Client: The target is YwjG, an uncharacterized Bacillus subtilis protein: MLKIFTTQLTGIFSRIQDKESDAIEDGARLLAQAVISGHSIYLYGANELQGVFYEATESKEPFPSVKAFPENAEEVTESDRVLMFCSGTGTAEEQELAKELYEKGAGVVCVSPAAKDSAGIEQYCDVHIDSKLKMPLVPDEDGTRYGFPSLMTALYVYHALSFTLKEILQEYA

The starting minibinder is: SLADIIRRALRRLGKKIEREEKEIEEAEESEDGEEVIEEAIKMLKQHIPKALNFIAFFIEFFG

This is the structural model for those sequences.
Amino acid sequence: MLKIFTTQLTGIFSRIQDKESDAIEDGARLLAQAVISGHSIYLYGANELQGVFYEATESKEPFPSVKAFPENAEEVTESDRVLMFCSGTGTAEEQELAKELYEKGAGVVCVSPAAKDSAGIEQYCDVHIDSKLKMPLVPDEDGTRYGFPSLMTALYVYHALSFTLKEILQEYA
Amino acid sequence: SLADIIRRALRRLGKKIEREEKEIEEAEESEDGEEVIEEAIKMLKQHIPKALNFIAFFIEFFG
Repeated sequence: MLKIFTTQLTGIFSRIQDKESDAIEDGARLLAQAVISGHSIYLYGANELQGVFYEATESKEPFPSVKAFPENAEEVTESDRVLMFCSGTGTAEEQELAKELYEKGAGVVCVSPAAKDSAGIEQYCDVHIDSKLKMPLVPDEDGTRYGFPSLMTALYVYHALSFTLKEILQEYA
Repeated sequence: SLADIIRRALRRLGKKIEREEKEIEEAEESEDGEEVIEEAIKMLKQHIPKALNFIAFFIEFFG
């Protein structure tokens, strides 16, 4: 089962690298605007995806200008940027939040699996990055599936954004 | 390249416009579709300036 999980997970990382590199660059460039202007990147993580915030702030290579997404979205200004790691294709609450931010002019980068017909949170993001994780990776004997590495795939995208942002900021400096 | 950034921004805008057009089309098939059409128009008014601001920012700061 670990070989199946590893093969499937590696396949997801490869597809993100191969298919989402342009979205990752555009997202990183949008986030760079906050760093250059002395404003904040608010990081939202649904449930277990809050672990991305701990990586961004507590690691030896912290993400620049990052703050925890505030309880009150009114604190986010149009000069700030928001990086959202959403539940599935975005819950109704996450979509409403993204819509509010989008309409006030804040730059919104969303990470989630793509919805069918772009019906998910994509419509309220300036840039959407498809995490490619739609279902659990390991088949069980009864035809069900388990092993849903949401935080692992989110962290892959996070690091891709972090490396790209570093390159952009070096180019600007 | 700047041309690639512009092309991608316009492609994203095109997808958002197509989604709003679909919402309007489905709402016109409904007797109570007026509110949906109003929301789609409101979102179109947001999508266009967001895409233009994205492009303009790169011309000024990174282009």

Consultant: All structures and binding effects here come from computation, not measurement.

Client: How does E18K+M43Q+H47F change affinity? Binder Glu18 has no steady contact, Met43 rests against target Tyr102 and Tyr124, and binder His47 hydrogen-bonds to that same Tyr102.

Consultant: Predicted affinity falls, and no reliable pose emerges. Disturbed tyrosine contacts are a plausible cause.

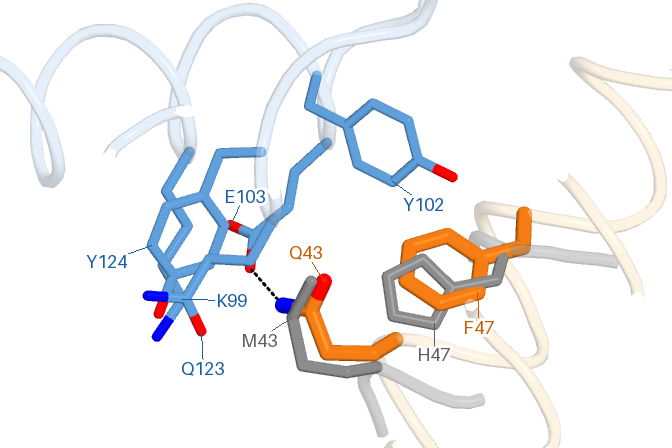
M43Q and H47F near target Tyr102 and Tyr124, with old side chains gray, new ones orange and target residues blue. These views use one predicted model apiece and draw its polar contacts as dashes; some don't hold up in repeat predictions, and the text doesn't count them.

Client: Does R19L impair binding? The arginine touches target Ser118 and Ala119 and hydrogen-bonds to Gln123.

Consultant: Yes, predicted binding is impaired, and the pose is uncertain. Leucine's side chain cannot hydrogen-bond, which may explain it.

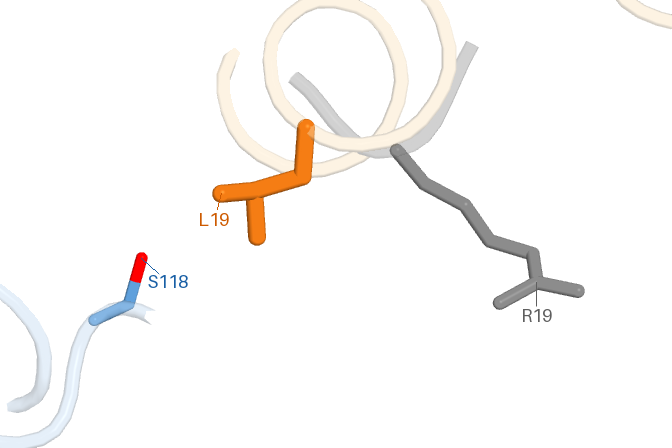
R19L near target Ser118, with the old binder laid onto the new pose.

Client: Does K42V+F57T+F61V strengthen or weaken the complex? Binder Lys42 pairs with target Glu103 near the like-charged Lys99. The phenylalanines respectively contact target Gln33 and graze Tyr172.

Consultant: It greatly strengthens the modelled complex, giving the best design so far. Val42 barely reaches target Glu103, Thr57 keeps target Gln33, and Val61 settles against target Tyr172. Less repulsion or better packing could be responsible.

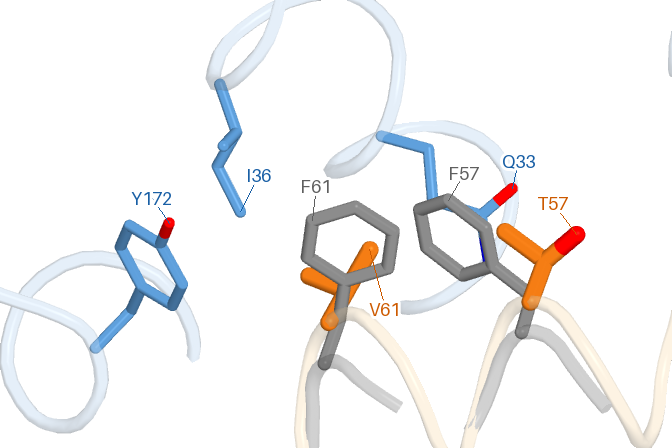
F61V and F57T beside target Gln33, Ile36 and Tyr172.

Client: Is V42K+T57F+V61H, replacing those same neighbors of target Glu103, Gln33 and Tyr172, beneficial, detrimental or neutral?

Consultant: Strongly detrimental in the prediction, with no dependable pose. This mutant is the starting design with His61, so that histidine alone cannot reproduce the gain.

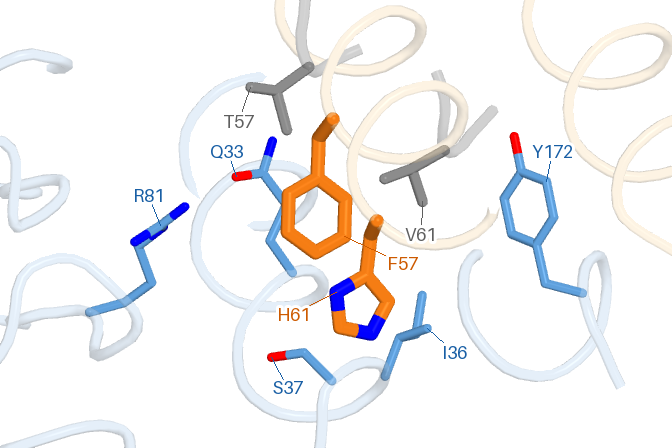
T57F and V61H near target Gln33, Ile36 and Tyr172.

Client: Does the binder attach better after V42K+Q46I+T57F? Its Val42 grazes target Glu103, Gln46 lies against target Tyr102 and Glu103, and Thr57 meets target Gln33.

Consultant: Yes, it is predicted to attach slightly better, and this mutant carries forward. Lys42 regains its salt bridge, Ile46 keeps glutamine's partners, and Phe57 spans target Gln33 and Ile36. Nonpolar isoleucine may suit the tyrosine ring, though its effect isn't isolated.

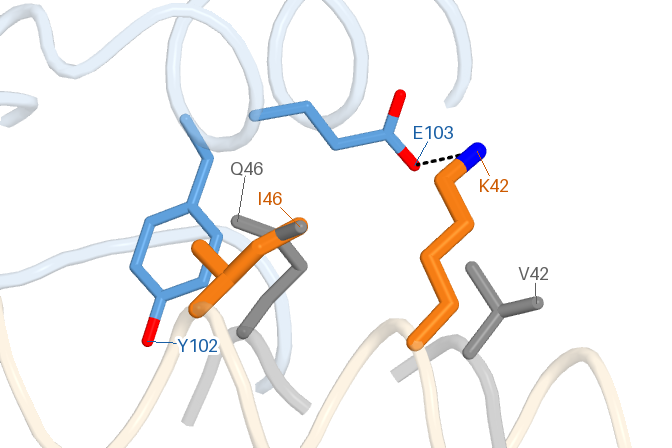
Q46I and V42K beside target Tyr102 and Glu103.

Client: What does K42R+I46Y+F62K do to affinity? Binder Lys42 and Ile46 cover the target's Tyr102–Glu103 patch, while Phe62 touches target Ile168, Glu171 and Tyr172.

Consultant: Predicted affinity falls sharply, leaving no trustworthy pose. Crowding at position 46 or lost aromatic packing at 62 might contribute.

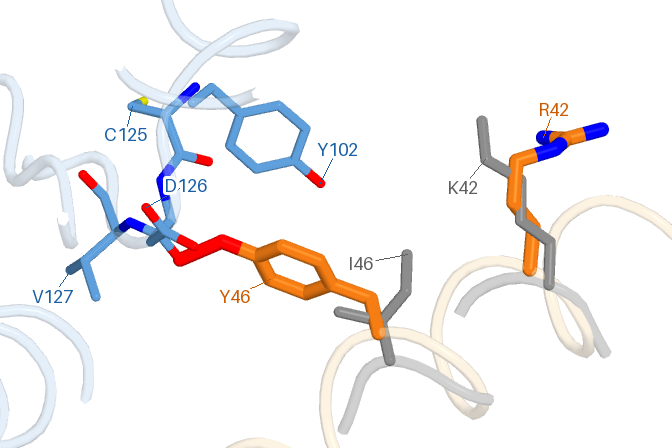
I46Y and K42R near target Tyr102 and Asp126, with the old binder overlaid on the new pose.

Client: Does K16Y+I46R+H47V impair binding? All three old residues touch target Tyr102, and the lysine hydrogen-bonds to the target backbone at Glu122, Gln123 and Cys125.

Consultant: Yes, computed binding suffers badly, and placement is uncertain. The mutations probably dismantle the network around that tyrosine.

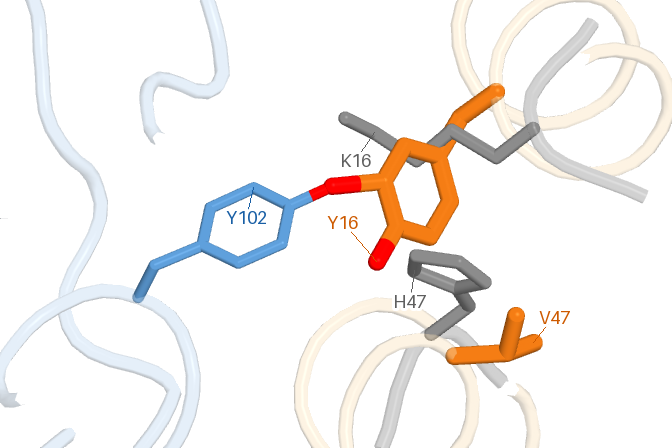
K16Y and H47V near target Tyr102, with the old binder superimposed on the new pose.

Client: Does K42Y, giving up the salt bridge to target Glu103, strengthen or weaken the complex?

Consultant: Neither, by prediction, so Lys42 stays. Tyrosine lies against the glutamate and hydrogen-bonds to it, perhaps compensating for the lost charge pair.

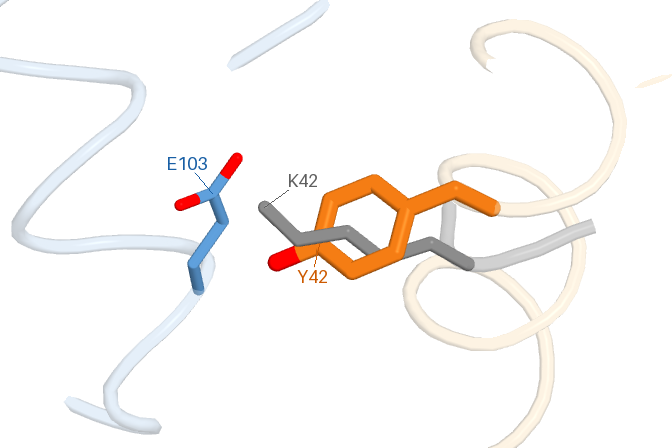
K42Y beside target Glu103.

Client: How would you label I5M+H47F+K50R? Binder Ile5 touches target Arg29, and His47 hydrogen-bonds to target Tyr102. Binder Lys50 pairs with target Asp126 and bonds to Ala106's backbone.

Consultant: Strongly detrimental to predicted binding. Without a credible pose, I can only suspect disrupted hydrogen bonds at positions 47 and 50.

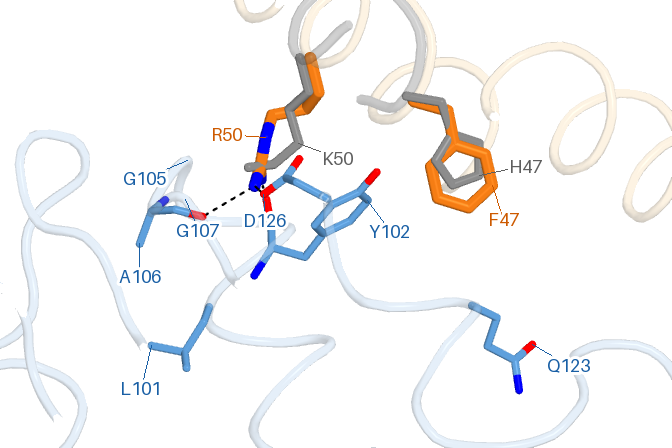
K50R and H47F near target Tyr102, Ala106 and Asp126.

Client: Binder Glu23 has no steady target contact. Is attachment better after E23K?

Consultant: No, it is expected to attach less well. Lys23 hydrogen-bonds to target Gln123, but binder Lys16 loses its bond to that residue's backbone. The added charge may unsettle neighboring contacts.

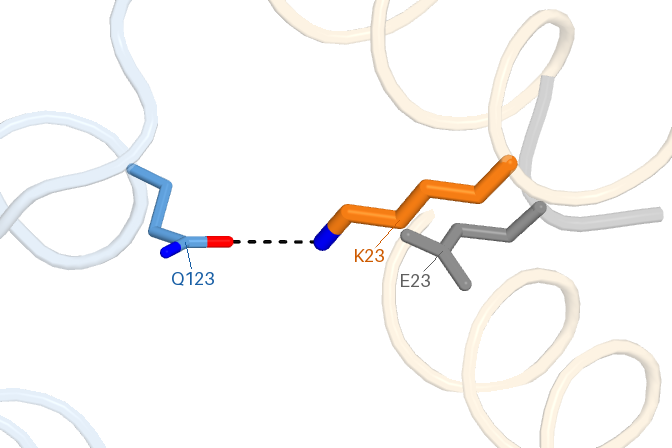
E23K beside target Gln123.

Client: How does affinity respond to F54L+F57Y+F62Q? The first phenylalanine covers target Asp26, Arg29 and Leu30; the second, Gln33 and Ile36; the third, Ile168, Glu171 and Tyr172.

Consultant: Predicted affinity falls. Leu54 retains only target Leu30, Tyr57 only target Gln33, and Gln62 just brushes target Arg29. Reduced hydrophobic coverage is the likely cost.

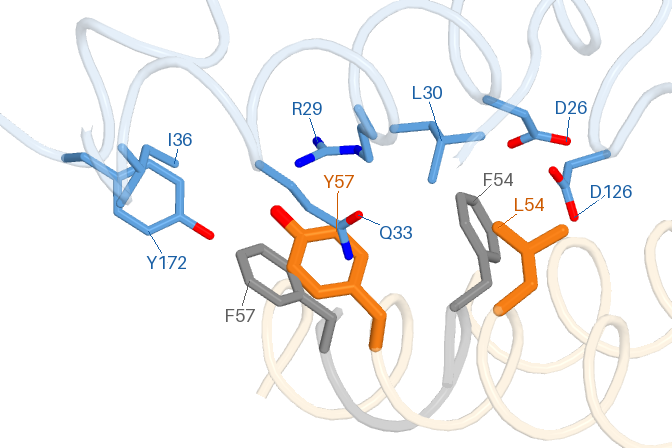
F54L and F57Y near target Arg29, Leu30, Gln33 and Ile36.

Client: Does M43Q alone impair binding? The methionine nestles against target Tyr102, Glu103 and Tyr124.

Consultant: Yes, modelled binding is severely impaired. Glutamine hydrogen-bonds to target Glu103 but loses both tyrosines, suggesting that a polar bond cannot replace nonpolar packing here.

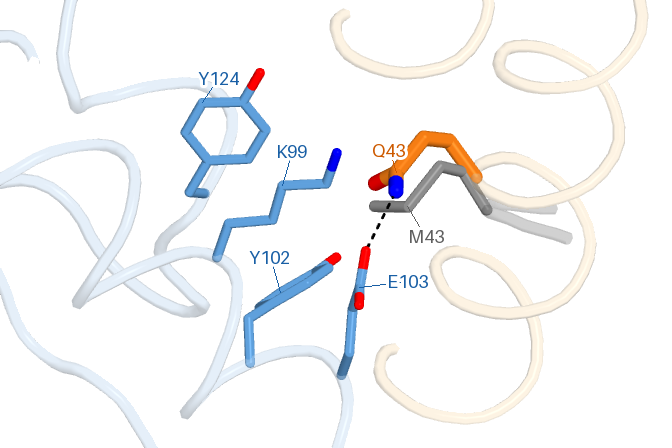
M43Q beside target Tyr102, Glu103 and Tyr124.

Client: Does I5L strengthen or weaken the complex? The isoleucine leans on target Arg29.

Consultant: It slightly strengthens the predicted complex and is kept. Leucine only grazes target Asp26 and Arg29, while binder Phe62 regains target Ile36. The local contacts don't explain the gain.

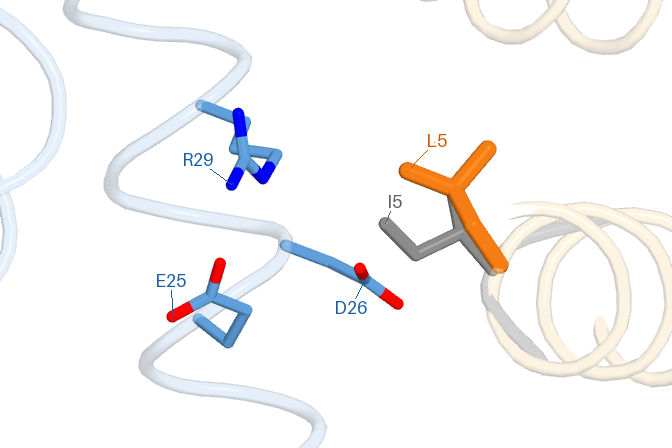
I5L near target Glu25, Asp26 and Arg29.

Client: Which label fits K16P+M43Q+H47F? All three old residues contact target Tyr102, and the lysine also bonds to the target backbone.

Consultant: Strongly detrimental, as computed, with no reliable pose. M43Q is costly by itself, and proline may also distort the binder's first helix.

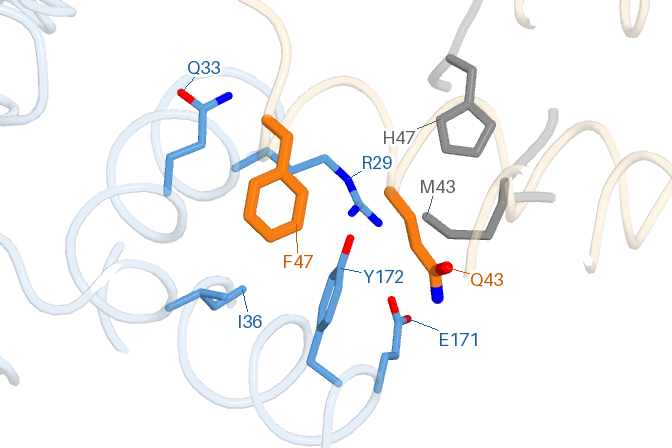
M43Q and H47F with target Arg29, Gln33 and Tyr172, the old binder laid onto the new pose.

Client: Does R12Y+H47F+F58H improve attachment? Binder Arg12 pairs with target Asp26, His47 bonds to target Tyr102, and Phe58 rests on target Arg29.

Consultant: No, predicted attachment is far poorer, and the pose is unresolved. Losing both a salt bridge and hydrogen bonds could explain it.

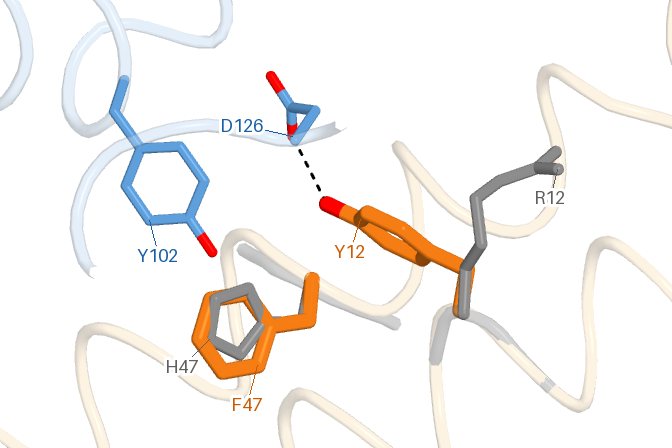
R12Y and H47F near target Tyr102 and Asp126, with the old binder overlaid on the new pose.

Client: What happens to affinity with V61H? The valine sits against target Tyr172.

Consultant: Predicted affinity rises slightly, and the mutation is kept. Histidine touches the same tyrosine, possibly benefiting from contact between rings.

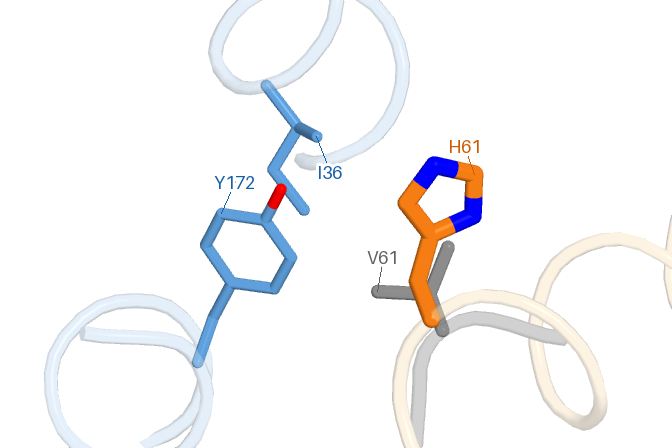
V61H near target Ile36 and Tyr172.

Client: Which design is best overall?

Consultant: The one carrying I5L+Q46I+F61H relative to the start. It has a confidently modelled interface and is predicted to bind far better: SLADLIRRALRRLGKKIEREEKEIEEAEESEDGEEVIEEAIKMLKIHIPKALNFIAFFIEHFG

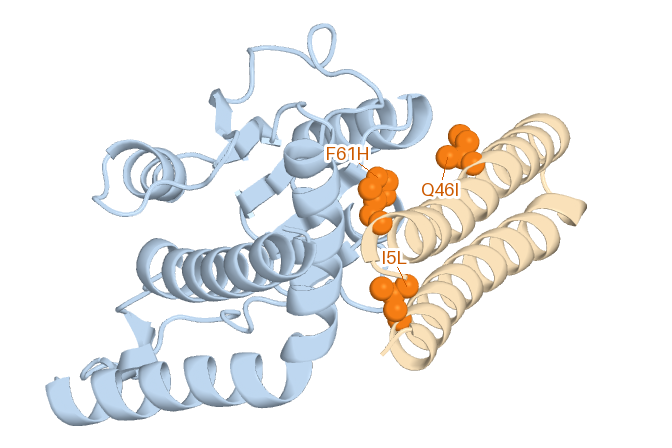
The final complex, with the target pale blue, the binder pale orange and side chains differing from the start as orange spheres.

Client: What does this target want from a binder?

Consultant: The predictions favor nonpolar packing around target Tyr102 from the binder's second helix, most clearly Met43, with Ile46 alongside. Binder His47 adds a hydrogen bond; every mutant replacing it fares worse, though none changes it alone. Further along, phenylalanines at 54, 57, 58 and 62 cover the target surface around Leu30, Ile36 and Tyr172, with histidine slightly preferred over valine at binder position 61.

The favored designs also offer positive, hydrogen-bonding side chains: Arg8 and Arg12 for target Asp26, Lys50 for target Asp126, and Lys16 and Arg19 around target Gln123. Binder position 42 is more forgiving, accepting lysine or tyrosine.

The predictions argue against glutamine at 43, leucine at 19, lysine at 23, and replacing the phenylalanines at 54, 57 and 62 together.